The starting design is a 75-residue minibinder that lays two helices across strands, loops and one helix of its target, peptide deformylase from Bacillota.

Target sequence: MALLKVREIGDPVLRTKAKEIDEVNKKTNELIDNMFETMYAEDGVGLAAPQIGMLKRIAVVDIREGNKVILINPEIIEKEGKAIMEEGCLSIPGETGDVIRAEKIKVKSLNRKGKEVTFLAEGFEARAIQHEIDHLDGILFVDKIIKIAE

Starting design: MKKKVLIFLKSLKNSSKEIEKIIEKIIKVAESGGEDFSEEEFIRLLRGLNFMLKRFIKRYTKRLEKLLKEIAKRR

Predicted structure:
């Protein structure tokens, strides 16, 4: 297990669309393990591969409710509801803001065995997943902070 | 200023509901008892609650303090 360097805003990798992976193998799972370890060491709830300099459609989420989420070639196939909550990002230290996200989502992804799975997420977990999937498209939460017209 | 504070309060409300959901899940695990109870799972969930509570308090008190300073400057 190795800690990975978290890239910060200004690095072009954070604005580049990540590529789907062709297969899930031992190297893929090693990367996922290192991403979880890095996320925990940084006191985060999610981490996307572009944040550690890798343009692969891989992300991890653990909001400390007993479930680890692994996202490999993920796709949100259903969204329901809206909620405003604060977001921050390991790649944008010192910045936070309120972002509107769907309250419930249905996600299609590959698992550690390379098999397609579909699952539901809600609340803060759904928010974290939406945040991490945005990273895979080069989208940062600061793009979505609620604007106040006054 | 009103709109900024209102958005903050709505954000705070929604985040507090997520903390409540975590607490409710832990209560259900504790009340299940018997053969299904796992002390290891219960302790892990409590550590997760501690993590989320610390994060919630730190972030929202910092933001509220900043808003109060901004309100004071306008008066």
């Amino acid at each position: 297990m190795a800690l990975l360097k978290v890239r910060e805003i200004g690095d072009p990798v954070l604005r580049t669309k990540a590529k789907e992976i062709d297969e899930v193998n031992k190297k893929t799972n090693e990367l996922i393990d290192n991403m979880f370890e890095t996320m925990y060491a940084e006191d985060g709830v999610g981490l996307a591969a572009p944040q550690i300099g890798m343009l692969k459609r891989i992300a991890v989420v653990d909001i400390r409710e007993g479930n680890k989420v692994i996202l490999i070639n993920p796709e949100i196939i259903e969204k329901e509801g809206k909620a405003i909550m604060e977001e921050g990002c390991l790649s944008i230290p010192g910045e936070t803001g309120d972002v509107i996200r769907a309250e419930k989502i249905k996600v299609k992804s590959l698992n550690r065995k390379g098999k397609e799975v579909t699952f539901l997420a809600e609340g803060f977990e759904a928010r974290a997943i939406q945040h991490e999937i945005d990273h895979l498209d080069g989208i940062l939460f600061v793009d979505k902070i609620i604007k106040i017209a006054e | 200023m009103k709109k900024k504070v209102l958005i903050f309060l709505k954000s705070l409300k929604n985040s507090s509901k997520e903390i409540e959901k975590i607490i409710e899940k832990i209560i259900k695990v504790a009340e299940s008892g018997g053969e299904d109870f796992s002390e290891e799972e219960f302790i892990r969930l409590l550590r997760g609650l501690n993590f989320m509570l610390k994060r919630f308090i730190k972030r929202y008190t910092k933001r509220l303090e900043k808003l109060l300073k901004e309100i004071a400057k306008r008066r």

On the binder's first helix, I7 rests against target I146 and I148, while S11, N14 and E18 hydrogen-bond to the target backbone. On the second, F51 covers target V45, and R59 and R63 form salt bridges with target E86.

All structures here are computed, and every statement about binding is a prediction from a modelled interface, not a measurement. Each step makes replacements in the parent sequence, the best binder design so far.

## Step 1

Problem: What do I22V and R55N do?

Solution: Predicted affinity is lower. V22 still touches target E65, but the shorter N55 gives up target V45. Binder M52 also loses target F124, and binder Y60 loses a hydrogen bond, suggesting a loosened second helix.

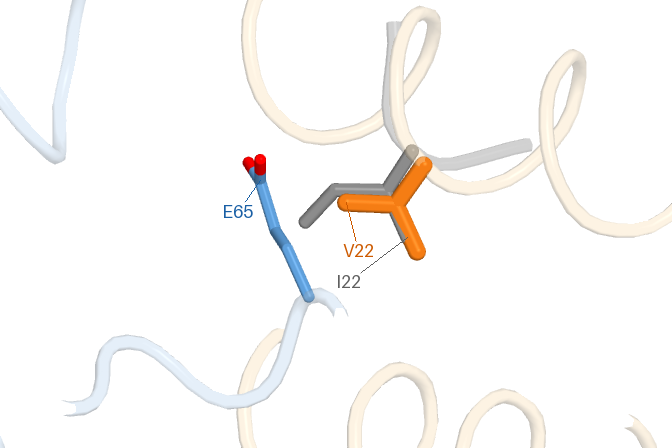
I22V beside target E65, with the old side chain gray, the new one orange and target residues blue. In every panel, a dashed line is a polar contact in that particular model; the text counts only contacts that most of the models share.

## Step 2

Problem: How do I7L and R63S fare?

Solution: Predicted binding is stronger, and both enter the parent sequence. L7 keeps isoleucine's partners and adds target I84, plausibly fitting this hydrophobic patch better. S63 trades salt bridges with target E86 and D98 for a hydrogen bond to E86. Either replacement could be responsible.

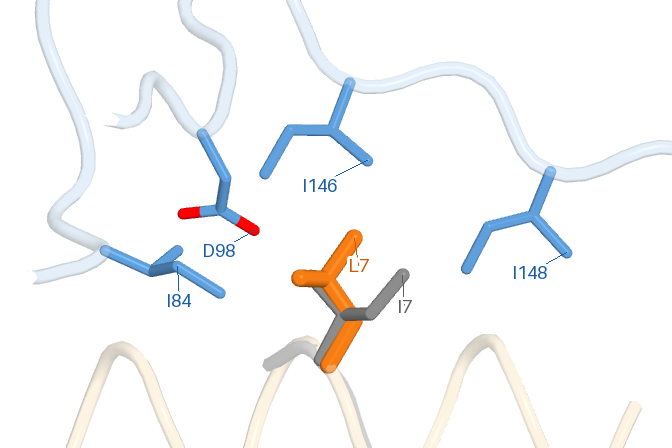
I7L among target I84, D98, I146 and I148.

## Step 3

Problem: What follows from L7D and R55A?

Solution: Predicted affinity is far lower, with no reliable placement of the binder. Aspartate would put negative charge among the target's isoleucines and beside its D98, while alanine probably cannot reach target D43 and V45 as R55 does.

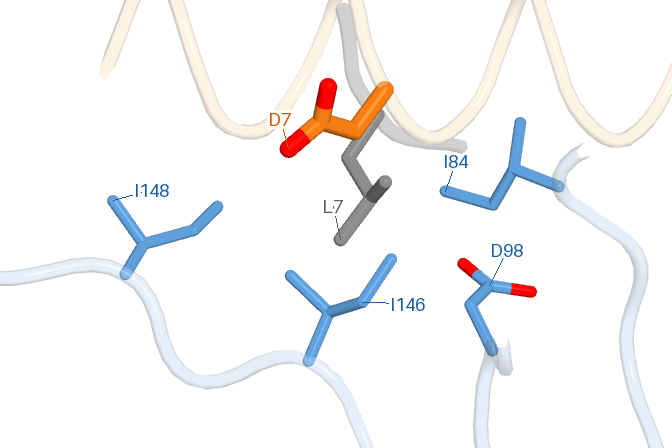
L7D with target I84, D98, I146 and I148.

## Step 4

Problem: What about F51N with R59K?

Solution: Predicted binding is much weaker, and the binder's position becomes uncertain. Lysine keeps the charge at a lightly engaged site, so the likelier cause is removing the ring that lies against target D43, V45 and R64.

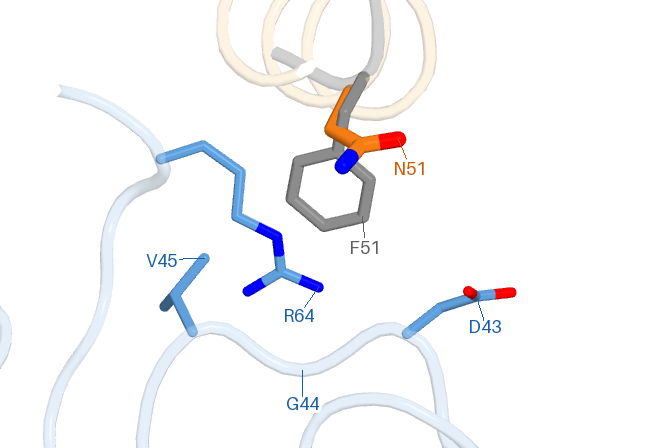
F51N near target D43, V45 and R64.

## Step 5

Problem: How do E18K and R74K affect binding?

Solution: They are expected to reduce affinity sharply, and no dependable pose emerges. E18 hydrogen-bonds to the backbone of target F124, presumably as an acceptor, a role lysine cannot fill. R74K retains the charge that pairs with target E150 and seems milder.

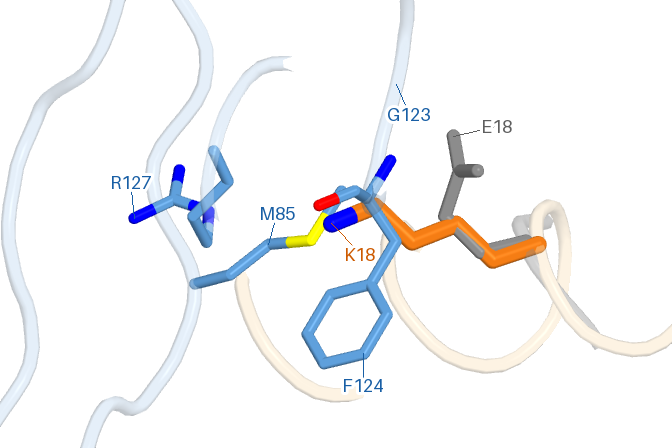
E18K near target M85, G123, F124 and R127.

## Step 6

Problem: What comes of S15A and R59M?

Solution: Predicted affinity is higher, and the parent sequence takes both. A15, like serine, only grazes target M85. M59 settles against target E86 and E87, which arginine merely brushed, and binder F56 gains target M85 and F124. Closer packing may explain the result.

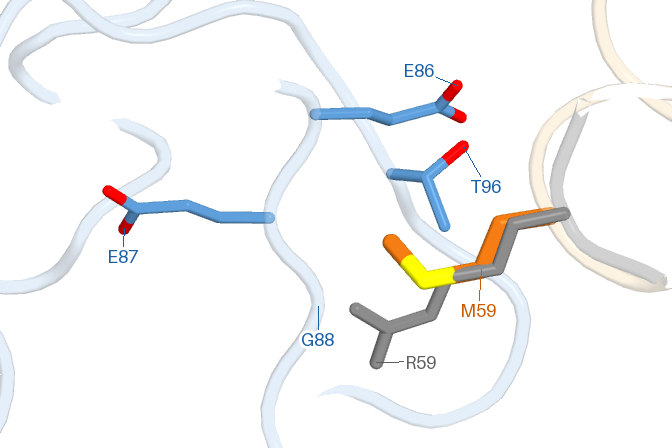
R59M beside target E86, E87 and G88.

## Step 7

Problem: What happens with I22A and R44N?

Solution: Predicted affinity is about the same, so the parent sequence stays. A22 scarcely reaches target E65, and N44 loses a faint contact with target G66. Neither loop contact appears essential.

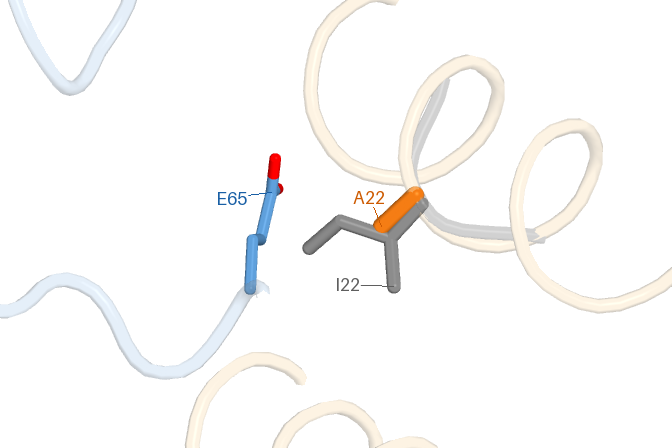
I22A next to target E65.

## Step 8

Problem: Where do S11T and K25R lead?

Solution: Predicted binding is far weaker. R25 preserves the hydrogen bond to target E65's backbone. T11 lies against target I84, M85 and D98 but loses serine's hydrogen bonds to D98 and the E86 backbone. Its extra methyl may force the hydroxyl out of place.

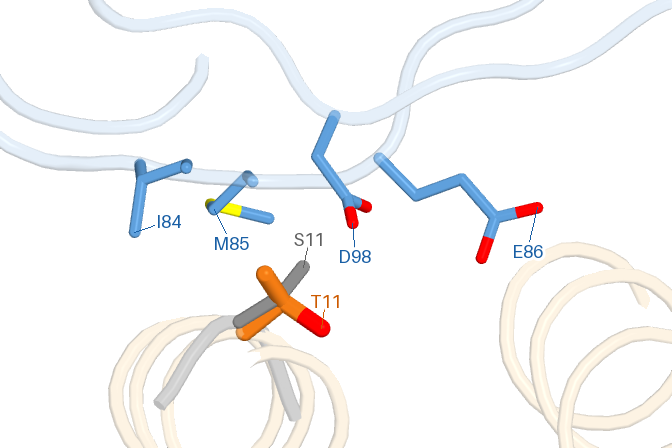
S11T among target I84, M85, E86 and D98.

## Step 9

Problem: What do K3E and R44N do together?

Solution: Predicted affinity is essentially unchanged, and neither is kept. E3 touches target I148 as lysine does, suggesting that charge matters little there. N44 again has no steady partner.

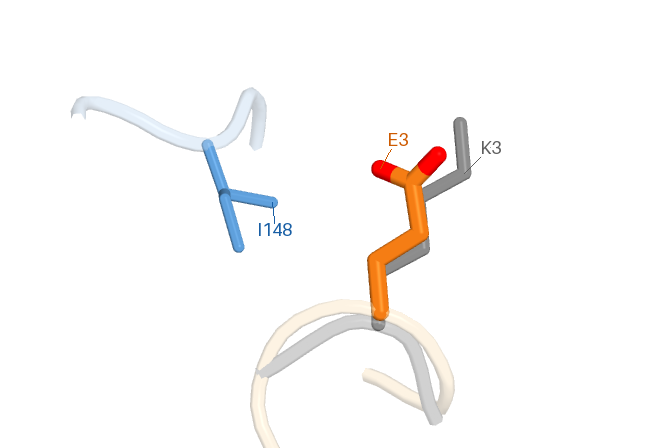
K3E beside target I148.

## Step 10

Problem: How does R44N fare with S63V?

Solution: The pair is expected to reduce affinity. Valine cannot make serine's hydrogen bond to target E86, and binder L7 loses target D98. Since R44N is tolerated in steps 7 and 9, S63V is the probable cause.

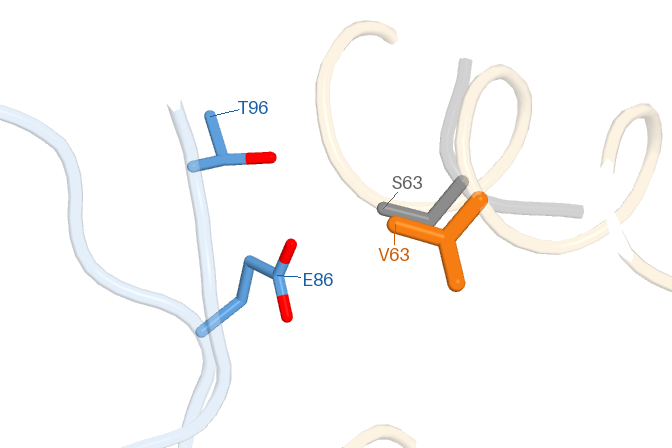
S63V near target E86 and T96.

## Step 11

Problem: What results from N14I and F51T?

Solution: Predicted affinity is much lower. I14 adds contact with target A83 but forfeits the hydrogen bond to target I84's backbone. The small T51 keeps only target D43, leaving V45 and R64. Both losses may contribute.

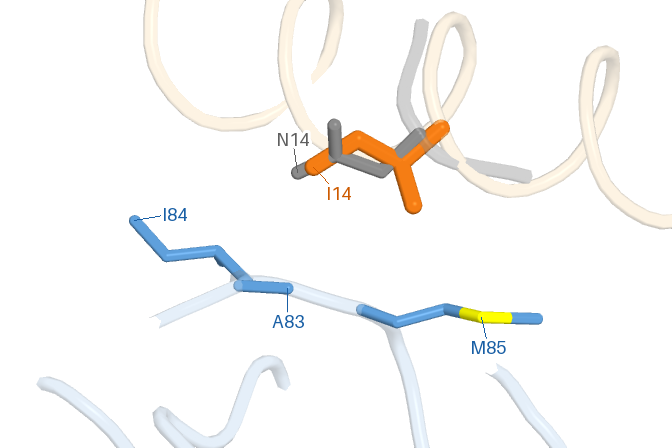
N14I along target A83, I84 and M85.

## Step 12

Problem: What about N14Y and F51Y?

Solution: Predicted binding is weaker. Y14 shifts its hydrogen bond from the backbone of target I84 to that of K82. Y51 keeps the ring's contacts and adds a hydrogen bond to target D43's backbone. These contacts do not readily explain the decline.

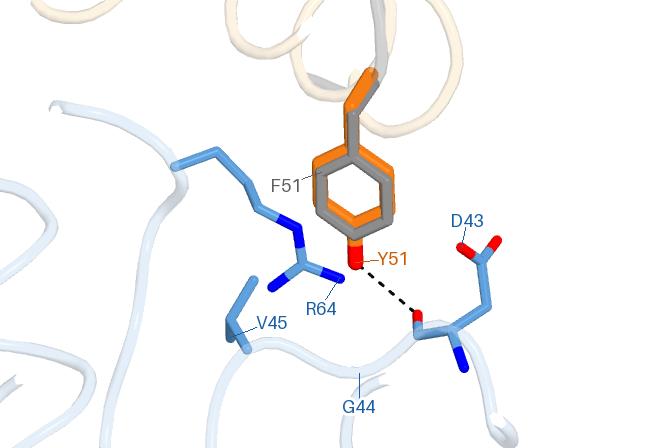
F51Y with target D43, V45 and R64.

## Step 13

Problem: What is the effect of R44K and M52F?

Solution: Lower affinity is predicted. K44 has no steady contact, while F52 keeps target F124 and adds I63. A rigid ring may fit less comfortably than flexible methionine, though the contacts show no clear cause.

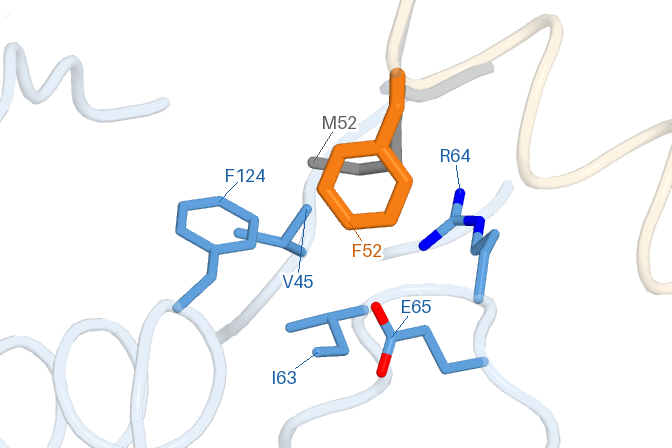
M52F near target I63 and F124.

## Step 14

Problem: How do L45Q and F51L fare?

Solution: They are expected to reduce affinity. Polar Q45 only skims target E65, where leucine rested, and L51 no longer reaches target V45. Both probably thin the packing against the target's loops.

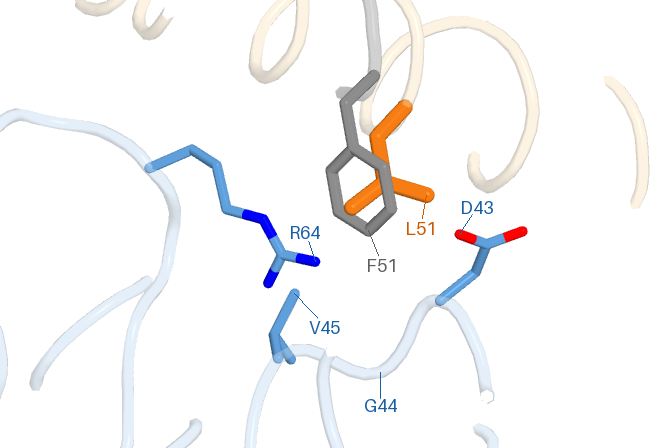
F51L beside target D43, V45 and R64.

## Step 15

Problem: What follows from A15Q and S63R?

Solution: Predicted binding is much weaker. Q15 still only grazes target M85. R63 regains salt bridges with target E86 and D98, but binder F56 loses target M85 and F124, and binder K62 loses its hydrogen bond to target G94. Added bulk may displace the second helix.

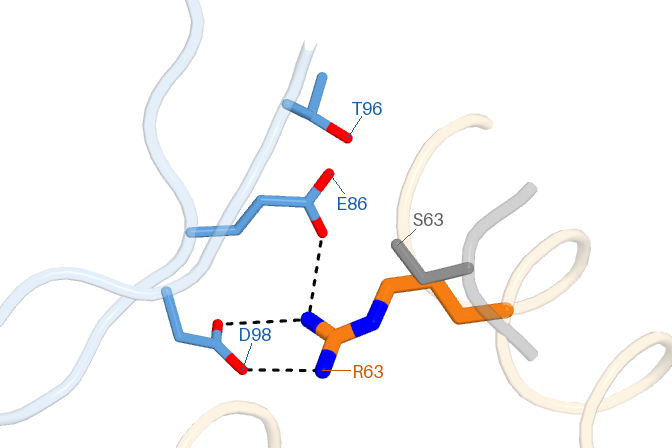
S63R near target E86, T96 and D98.

## Step 16

Problem: What do I22W and R44H bring?

Solution: Predicted affinity is lower. W22 spreads beyond target E65 to I63, R64 and F124, while H44 finds no lasting partner. The wider contact does not explain the loss, although tryptophan may crowd this loop.

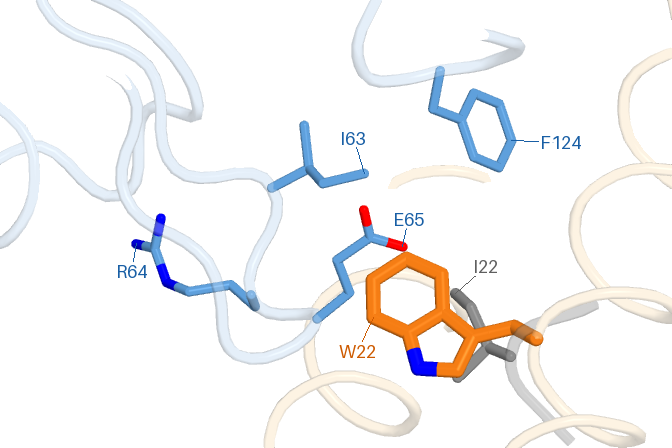
I22W among target I63, R64, E65 and F124.

## Step 17

Problem: What happens with F56V and M59R?

Solution: Predicted binding holds roughly level, and the parent sequence remains. V56 loses target M85, and R59 only brushes target E86 and E87. Meanwhile binder I19 and I22 gain target F124, and binder M52 gains target I63, perhaps compensating.

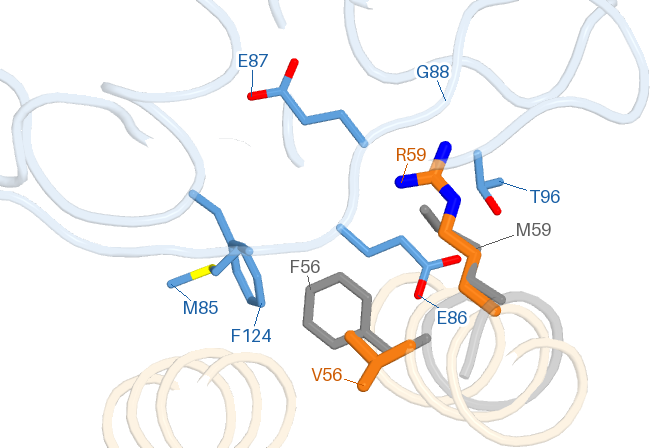
F56V and M59R with target M85, E86, E87 and F124.

## Step 18

Problem: How do K3M and Y60M affect binding?

Solution: Weaker binding is predicted. M3 still touches target I148. M60 stays against target E86 but lacks the hydroxyl that bonded to its backbone, and binder K62 loses target G94. Because position 3 tolerates glutamate, Y60M is the likelier cause.

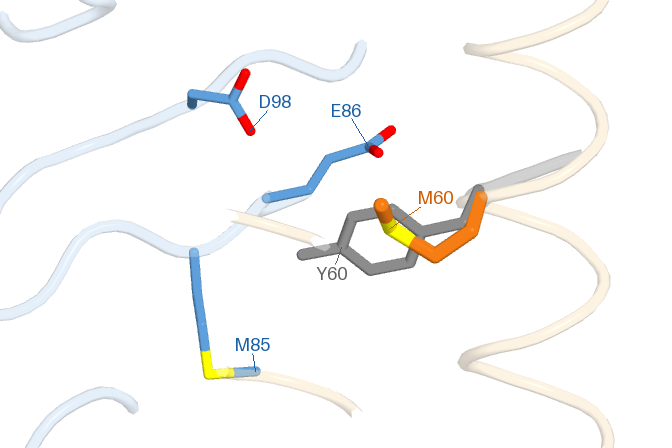
Y60M near target M85, E86 and D98.

## What the target wants

The best design carries I7L, S15A, R59M and R63S, from steps 2 and 6. Its predicted affinity is far higher than the starting design's, and its interface is modelled with confidence.

Final design: MKKKVLLFLKSLKNASKEIEKIIEKIIKVAESGGEDFSEEEFIRLLRGLNFMLKRFIKMYTKSLEKLLKEIAKRR

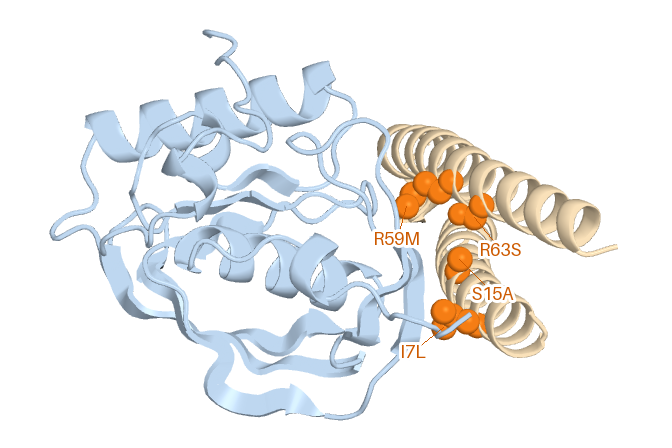
The whole complex, with the target pale blue, the binder pale orange and side chains that differ from the start as orange spheres.

Because the replacements come in pairs, preferences at single positions are inferences. The predictions favor binder side chains that hydrogen-bond to the target backbone: S11 and Y60 to target E86, N14 to target I84, and E18 to target F124. They also favor well-fitted hydrophobic groups, with leucine at 7 among the target's isoleucines, phenylalanine at 51 over target V45, and methionine at 52 against target F124. Near target E86, small polar S63 is preferred and M59 fits well, so an acidic surface need not call for arginine.

Binder positions 3 and 44 appear more forgiving. The predictions argue against negative charge at 7, positive charge at 18, branching at 11, smaller side chains at 51, and added bulk at 22, 52 or 63, even when that bulk brings new contacts.